Binder edits against a Comamonadaceae CdiI immunity protein

The chemical problem at this site is that greasy and charged side chains sit next to each other, so a binder has to cover leucine and phenylalanine without stranding the neighboring carboxylates. The target was a CdiI immunity protein domain-containing protein from Comamonadaceae, possibly one domain of it, and the binder was an 87-residue helical minibinder.

Target sequence: MRFELIDHLTKVYFGQDADILFGETGAEIMASYRESSTPAELAALRAEIADYLGSHDDVEAAFARDFPRDYIPEDFGTSAKQFLDSVLAAVQ

Starting binder: MRKFEFDFELSDELYEKAKKLIDELDELREERIRKGYKPVSGAEFFERYIDSALKMRKYNPEKFPTDEDVVENAIEFLRNLLKKRRR

Structure prediction before any mutation:
Amino acid sequence: MRFELIDHLTKVYFGQDADILFGETGAEIMASYRESSTPAELAALRAEIADYLGSHDDVEAAFARDFPRDYIPEDFGTSAKQFLDSVLAAVQ
Amino acid sequence: MRKFEFDFELSDELYEKAKKLIDELDELREERIRKGYKPVSGAEFFERYIDSALKMRKYNPEKFPTDEDVVENAIEFLRNLLKKRRR
Repeated sequence: MRFELIDHLTKVYFGQDADILFGETGAEIMASYRESSTPAELAALRAEIADYLGSHDDVEAAFARDFPRDYIPEDFGTSAKQFLDSVLAAVQ
Repeated sequence: MRKFEFDFELSDELYEKAKKLIDELDELREERIRKGYKPVSGAEFFERYIDSALKMRKYNPEKFPTDEDVVENAIEFLRNLLKKRRR
């Protein structure tokens, strides 16, 4: 599957109970993600996000269809682009 | 609910830890329901996590030489998170 890491991130870390399991803000959730990830995993996630953003003319529609999130922290914005940009910043 | 099947057997100890974890995840559902959400069961959440974690194995093969290592790590990780967050 082409976007396995984005799927994992959104399904688990921004899924139901994310605020109880991983953190209340996007920054806290991504700190948990980094803590459990290797440099290879982080690099792969960055590459997947770049690929996703470059592969879709309407990222908002595509992302909402492909990777719905149950938990949307305000510090990561409400749009798909804001979310993906925030994730990228957190895993540099 | 669905039963978990792997290509390998979990130890009795690890299996009991997984069952206890699923019960703890089910306890979170009560709070979510009170807030107006429609959460999935603890078993379904566990299954989603494990399925995703198995796909991630290829990015850390030294730590996870087998799928059993992935499952063991996932169970312990989630249990530790729940203990930490329940404080």

Every effect reported here rests on a computer model's assessment of the interface, so neither structures nor outcomes were measured.

Initially, the binder's first helix lay against target D17 to I20, its second ran from target L21 toward E4 and L5, and its third covered target I20 to F22. All edits below were made in the binder, each on the best design so far.

1. Against the target, the K55M candidate was predicted to perform on par with the starting design. In helix 2, the lysine had only grazed target E4 and D7, whereas methionine settled against E4 and L5. The added nonpolar contact brought no evident benefit, and K55 stayed.

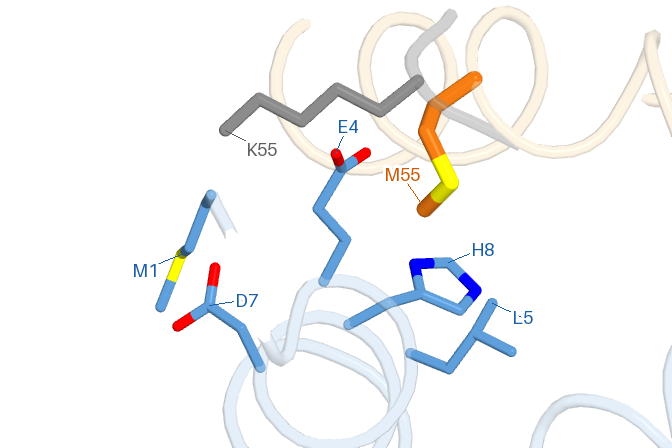
K55M near target E4, L5 and D7, with the old side chain in gray, the new one in orange and target residues in blue. The close-ups each come from a single predicted structure, whose polar contacts are dashed; the discussion ignores those that don't recur across predictions.

2. The calculations indicated that K35R, in helix 1, was neutral toward complex formation. Lysine had brushed target D19, and arginine found no lasting partner. Exchanging one largely unengaged cation for another apparently mattered little, and the edit was dropped.

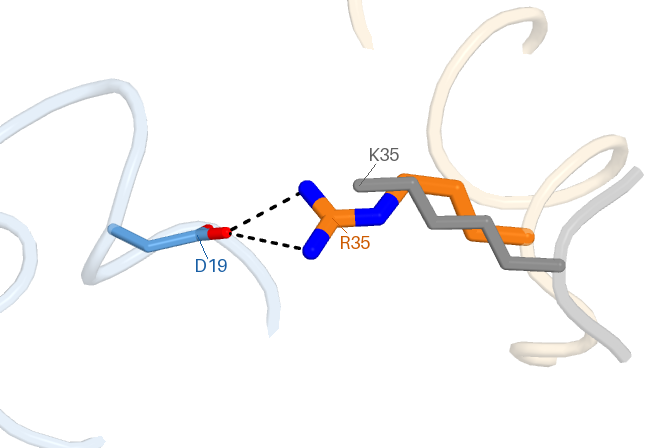
K35R beside target D19.

3. K55F was predicted to leave binding about as it was. Like methionine, the ring rested on target E4 and L5, but nearby binder K58 lost its salt bridge to E4 and binder Y59 left L5. Neither hydrophobic replacement improved on lysine, which remained.

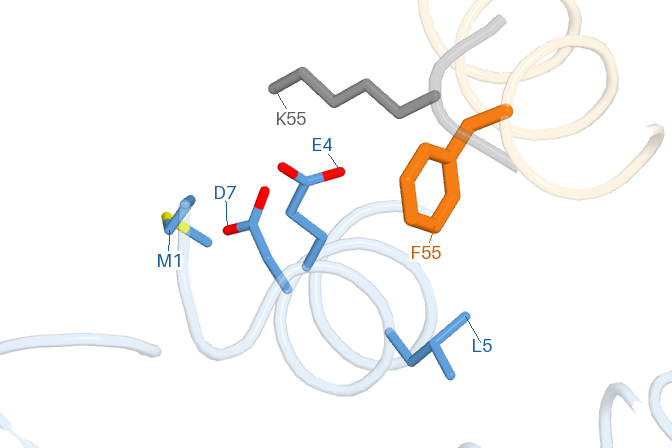
K55F with target E4, L5 and D7.

4. The R48K candidate was modelled as on par with the starting design. The helix 2 arginine had leaned on target K11, and the shorter lysine held no regular contact. That pairing of two positive side chains seemed dispensable, though R48 was retained.

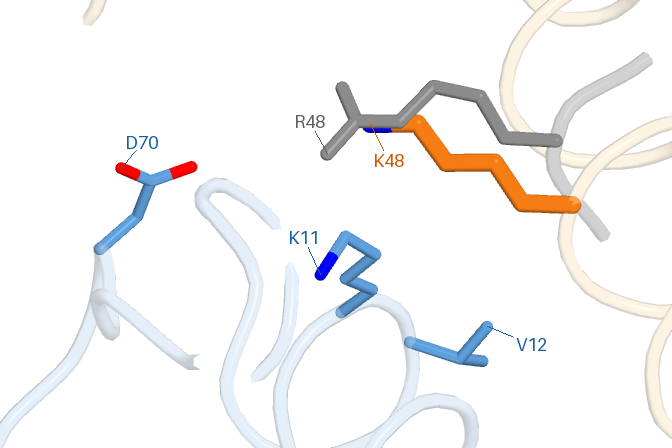
R48K near target K11 and V12.

5. R32S came out neutral in the calculations. This helix 1 arginine had formed salt bridges with target D17 and D19, while serine offered only a hydrogen bond to D17. Binder K35 picked up a salt bridge to D19, which may have compensated. The edit was not kept.

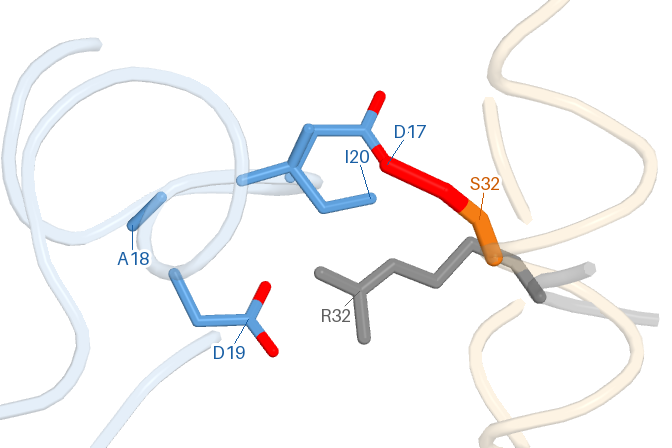
R32S with target D17 and D19.

6. L28W, also in helix 1, left predicted binding roughly unchanged. Leucine had rested against target D17 and I20, but the tryptophan candidate could not be placed reliably on the target. That left the outcome uncertain and without a structural explanation, and L28 stayed.

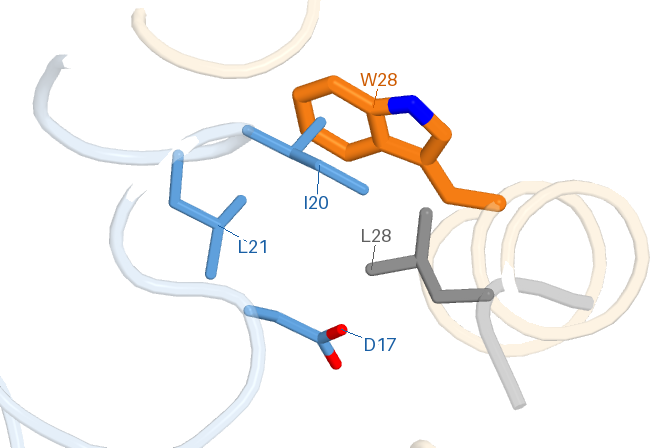
L28W near target D17, I20 and L21.

7. The R85Y candidate was expected to perform about as well as the starting design. In helix 3, arginine had hydrogen-bonded to the backbone of target D19 and I20 and lain against I20 and L21. Tyrosine kept only the I20 packing, suggesting that those hydrogen bonds were not essential. It was not adopted.

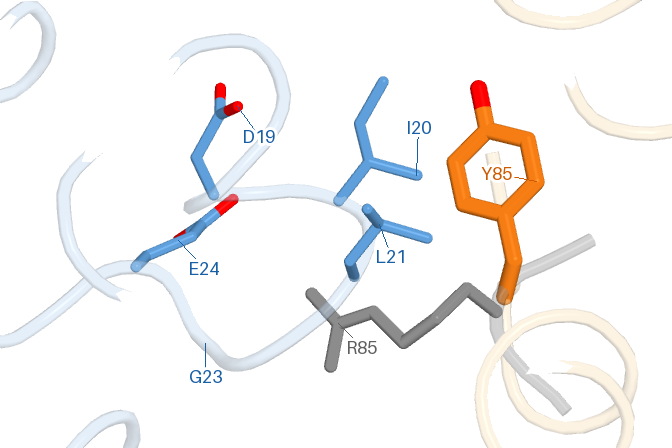
R85Y with target D19, I20 and L21.

8. According to the calculations, E31Q neither favored nor disfavored the complex. The helix 1 glutamate had just skimmed target I20, and glutamine made no persistent contact. This charge was probably too peripheral to matter, and the starting design stood.

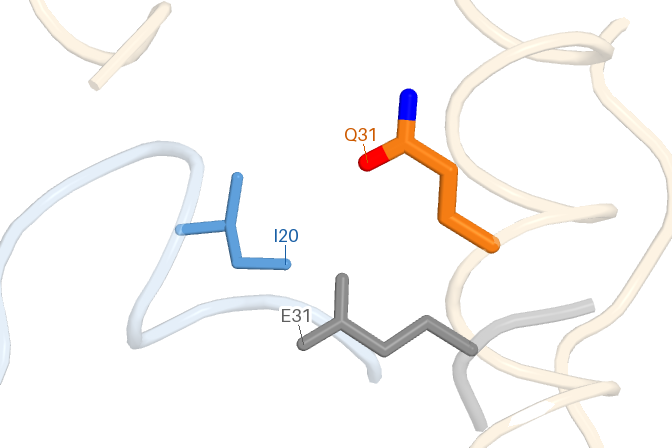
E31Q beside target I20.

9. L81Q was predicted to strengthen binding. The helix 3 leucine had made only a nonpolar contact with target F22. Glutamine lay against target L21 and hydrogen-bonded to its backbone. An amide can satisfy a backbone polar group at the edge of a greasy patch, which likely explained the gain. This became the best design so far.

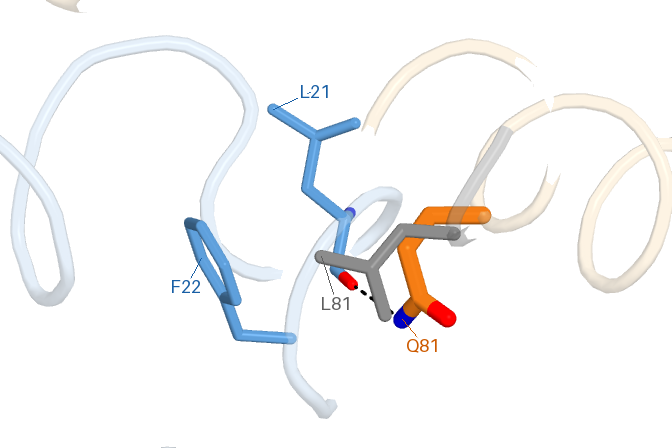
L81Q with target L21 and F22.

10. The S52G candidate was predicted to outperform the best design so far. Serine, in helix 2, had touched and hydrogen-bonded to target H8, which glycine hardly reached. Meanwhile binder F45 gained contacts with target V12 and F22. Removing the side chain may have let the helix settle differently, although the contacts gave no firm explanation. S52G was carried forward with L81Q.

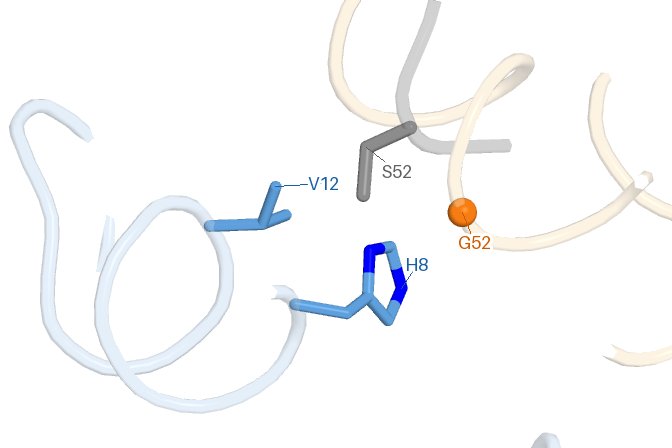
S52G near target H8 and V12.

11. The calculations indicated that Q81K disfavored complex formation. By now, glutamine hydrogen-bonded to both target S32 and the L21 backbone. Lysine kept the S32 bond and added a salt bridge to target E35, but gave up the backbone bond. Leucine had lacked that bond too, pointing to it as glutamine's advantage. Q81 stayed.

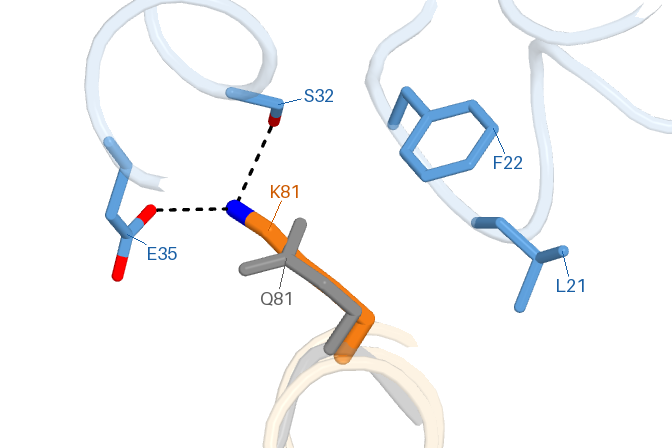
Q81K with target L21, S32 and E35.

12. L78A was predicted to weaken binding sharply. The helix 3 leucine had pressed against target F22, while alanine only just reached L21. Binder Y49 also lost its hydrogen bond and packing with target Y13. Shortening the side chain probably left a gap in the hydrophobic center of the interface, and the edit was rejected.

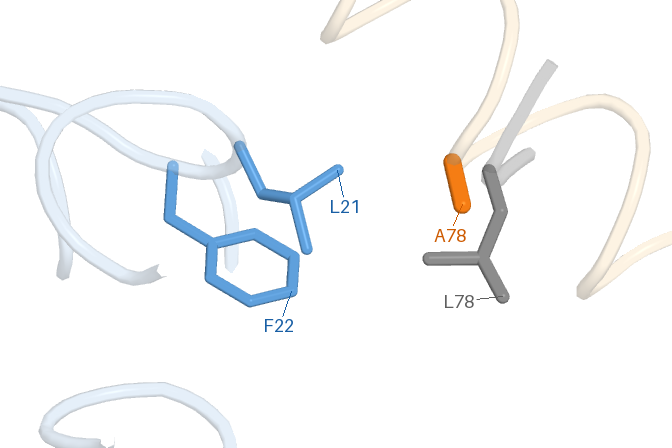
L78A with target L21 and F22.

13. The R29Q candidate did better in the prediction than the best design so far. In helix 1, arginine had had no consistent partner, but glutamine hydrogen-bonded to target D17 and lay against I20. In the following binder loop, Y37 and the V40 backbone also gained hydrogen bonds to D17. The shorter amide seemed to let a polar network close around that aspartate, and R29Q joined the two earlier edits.

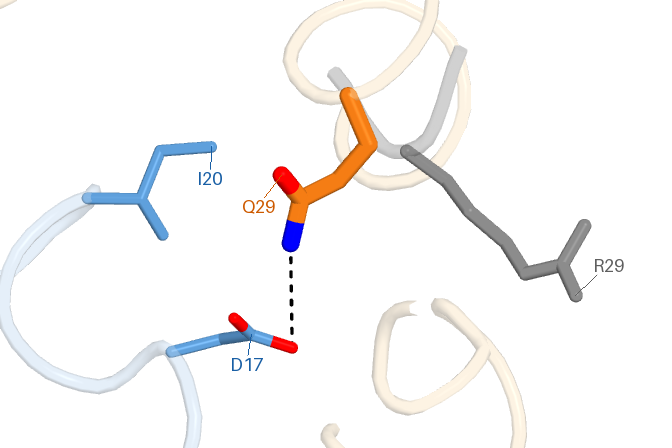
R29Q with target D17 and I20, the old binder laid onto the new pose.

14. Q81K, tried on this new background, again disfavored the complex in the calculations. Lysine once more bonded to target S32 and paired with E35, but lost the L21 backbone bond and the packing against L21 and F22. Binder Q29 and Y37 also lost their bonds to target D17. The salt bridge again looked like a poor trade, so glutamine remained.

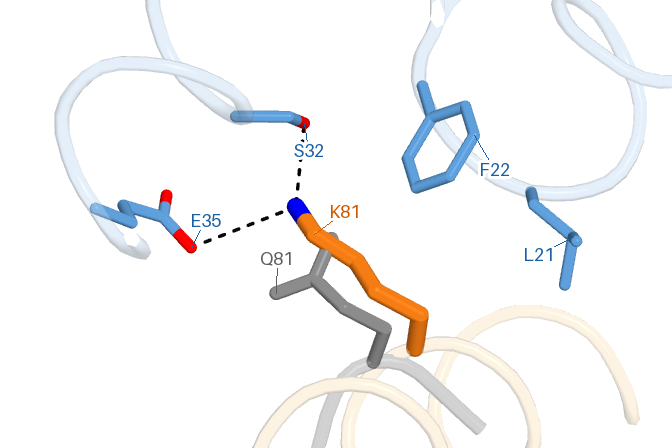
Q81K with target L21, F22, S32 and E35.

15. F45M weakened predicted binding by a large margin. The helix 2 phenylalanine had covered target L21 and F22, whereas methionine touched L21 and D17 and left F22. The hydrogen bonds from binder Q29 and Y37 to D17 disappeared as well. A flexible chain apparently could not replace the broad, rigid ring, and F45 was kept.

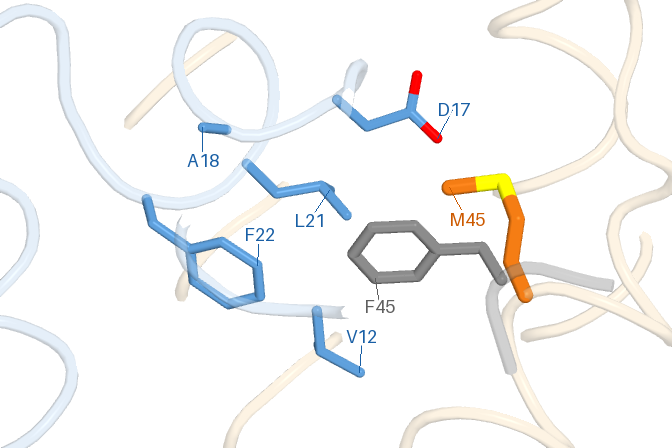
F45M with target D17, L21 and F22.

16. The K63R candidate was predicted to perform worse than the best design so far. This loop lysine had scarcely reached target T38, and arginine made fuller contact with it. Elsewhere, binder Y37 lost target D17 and binder V40 stopped packing against Q16. The local contacts did not explain the decline, and the edit was discarded.

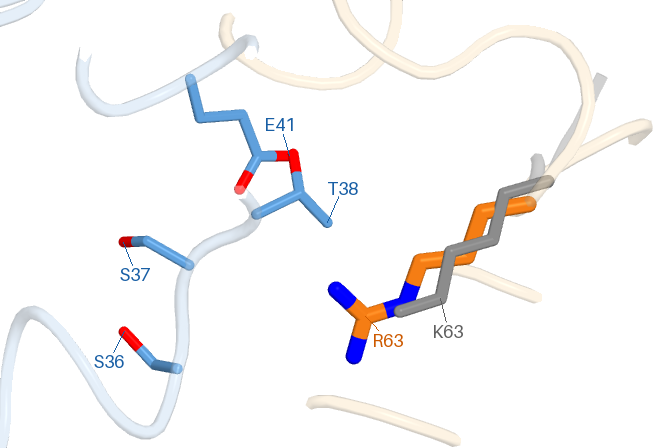
K63R near target T38 and E41.

17. R85K was computed to be neutral toward complex formation. Arginine had touched target I20 and hydrogen-bonded to its backbone; lysine lay against I20 and L21 without that bond. As with tyrosine earlier, keeping some contact with I20 seemed sufficient. R85 was left in place.

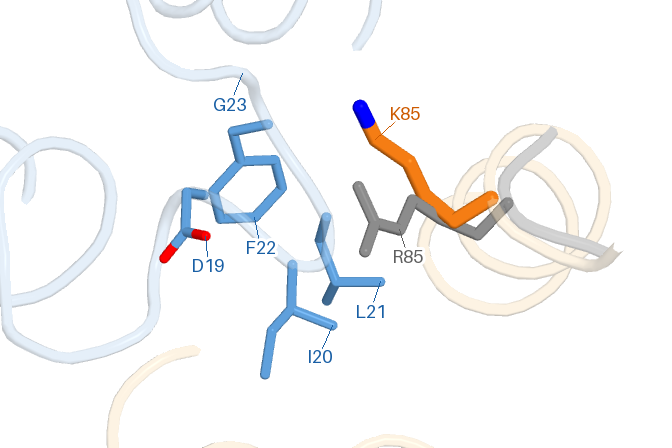
R85K with target I20 and L21.

18. L78E was predicted to weaken binding greatly. Glutamate still touched target F22, as leucine had, but binder Y37 and V40 lost their hydrogen bonds to target D17. Holding a carboxylate against a nonpolar patch probably carried a heavy desolvation cost. Together with the alanine result, this suggested a need for both bulk and hydrophobicity, and L78 stayed.

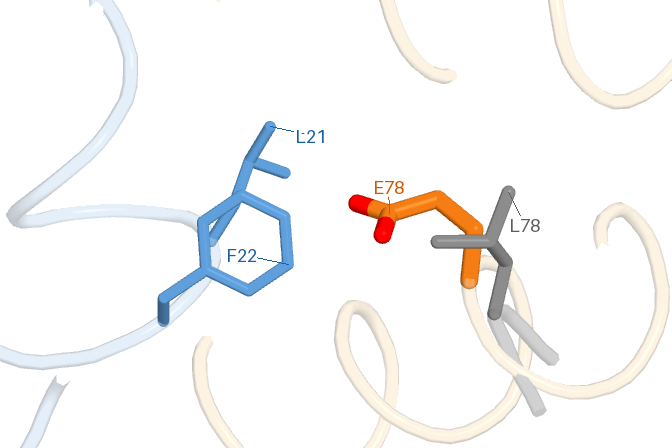
L78E with target L21 and F22.

The best design overall was candidate 13, carrying R29Q, S52G and L81Q. It was predicted to bind far better than the starting design, and its interface was modelled with confidence.

Final binder: MRKFEFDFELSDELYEKAKKLIDELDELQEERIRKGYKPVSGAEFFERYIDGALKMRKYNPEKFPTDEDVVENAIEFLRNQLKKRRR

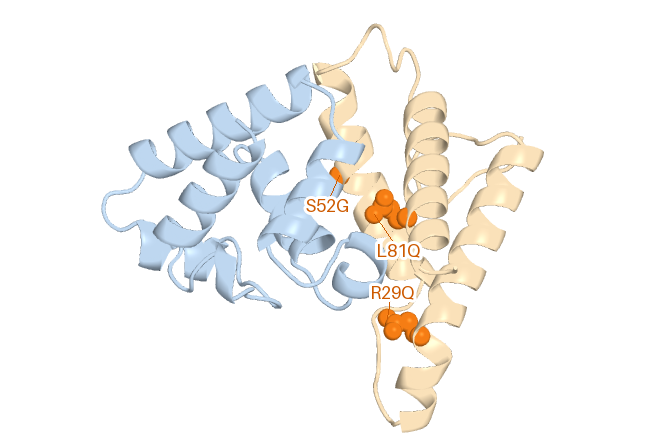
The final complex, with the target in pale blue, the binder in pale orange and the side chains changed from the start as orange spheres.

For this target, the predictions favored a hydrophobic center over L21 and F22, bordered by neutral hydrogen-bonding groups. In the binder, that meant an aromatic ring at 45 and a bulky aliphatic side chain at 78. Glutamine suited position 81, where it reached the target's L21 backbone and S32, and position 29, where it joined the binder loop around target D17. Glycine was preferred to serine at 52, opposite target H8. Binder Y49, M56, Y59, N60 and F77 also lined the final interface, but were never varied.

Binder positions 31, 32, 35, 48, 55 and 85 tolerated the replacements tried, without a predicted gain. The models argued against shrinking or charging L78, exchanging the F45 ring for methionine, trading the Q81 backbone bond for a lysine salt bridge, and putting arginine at 63.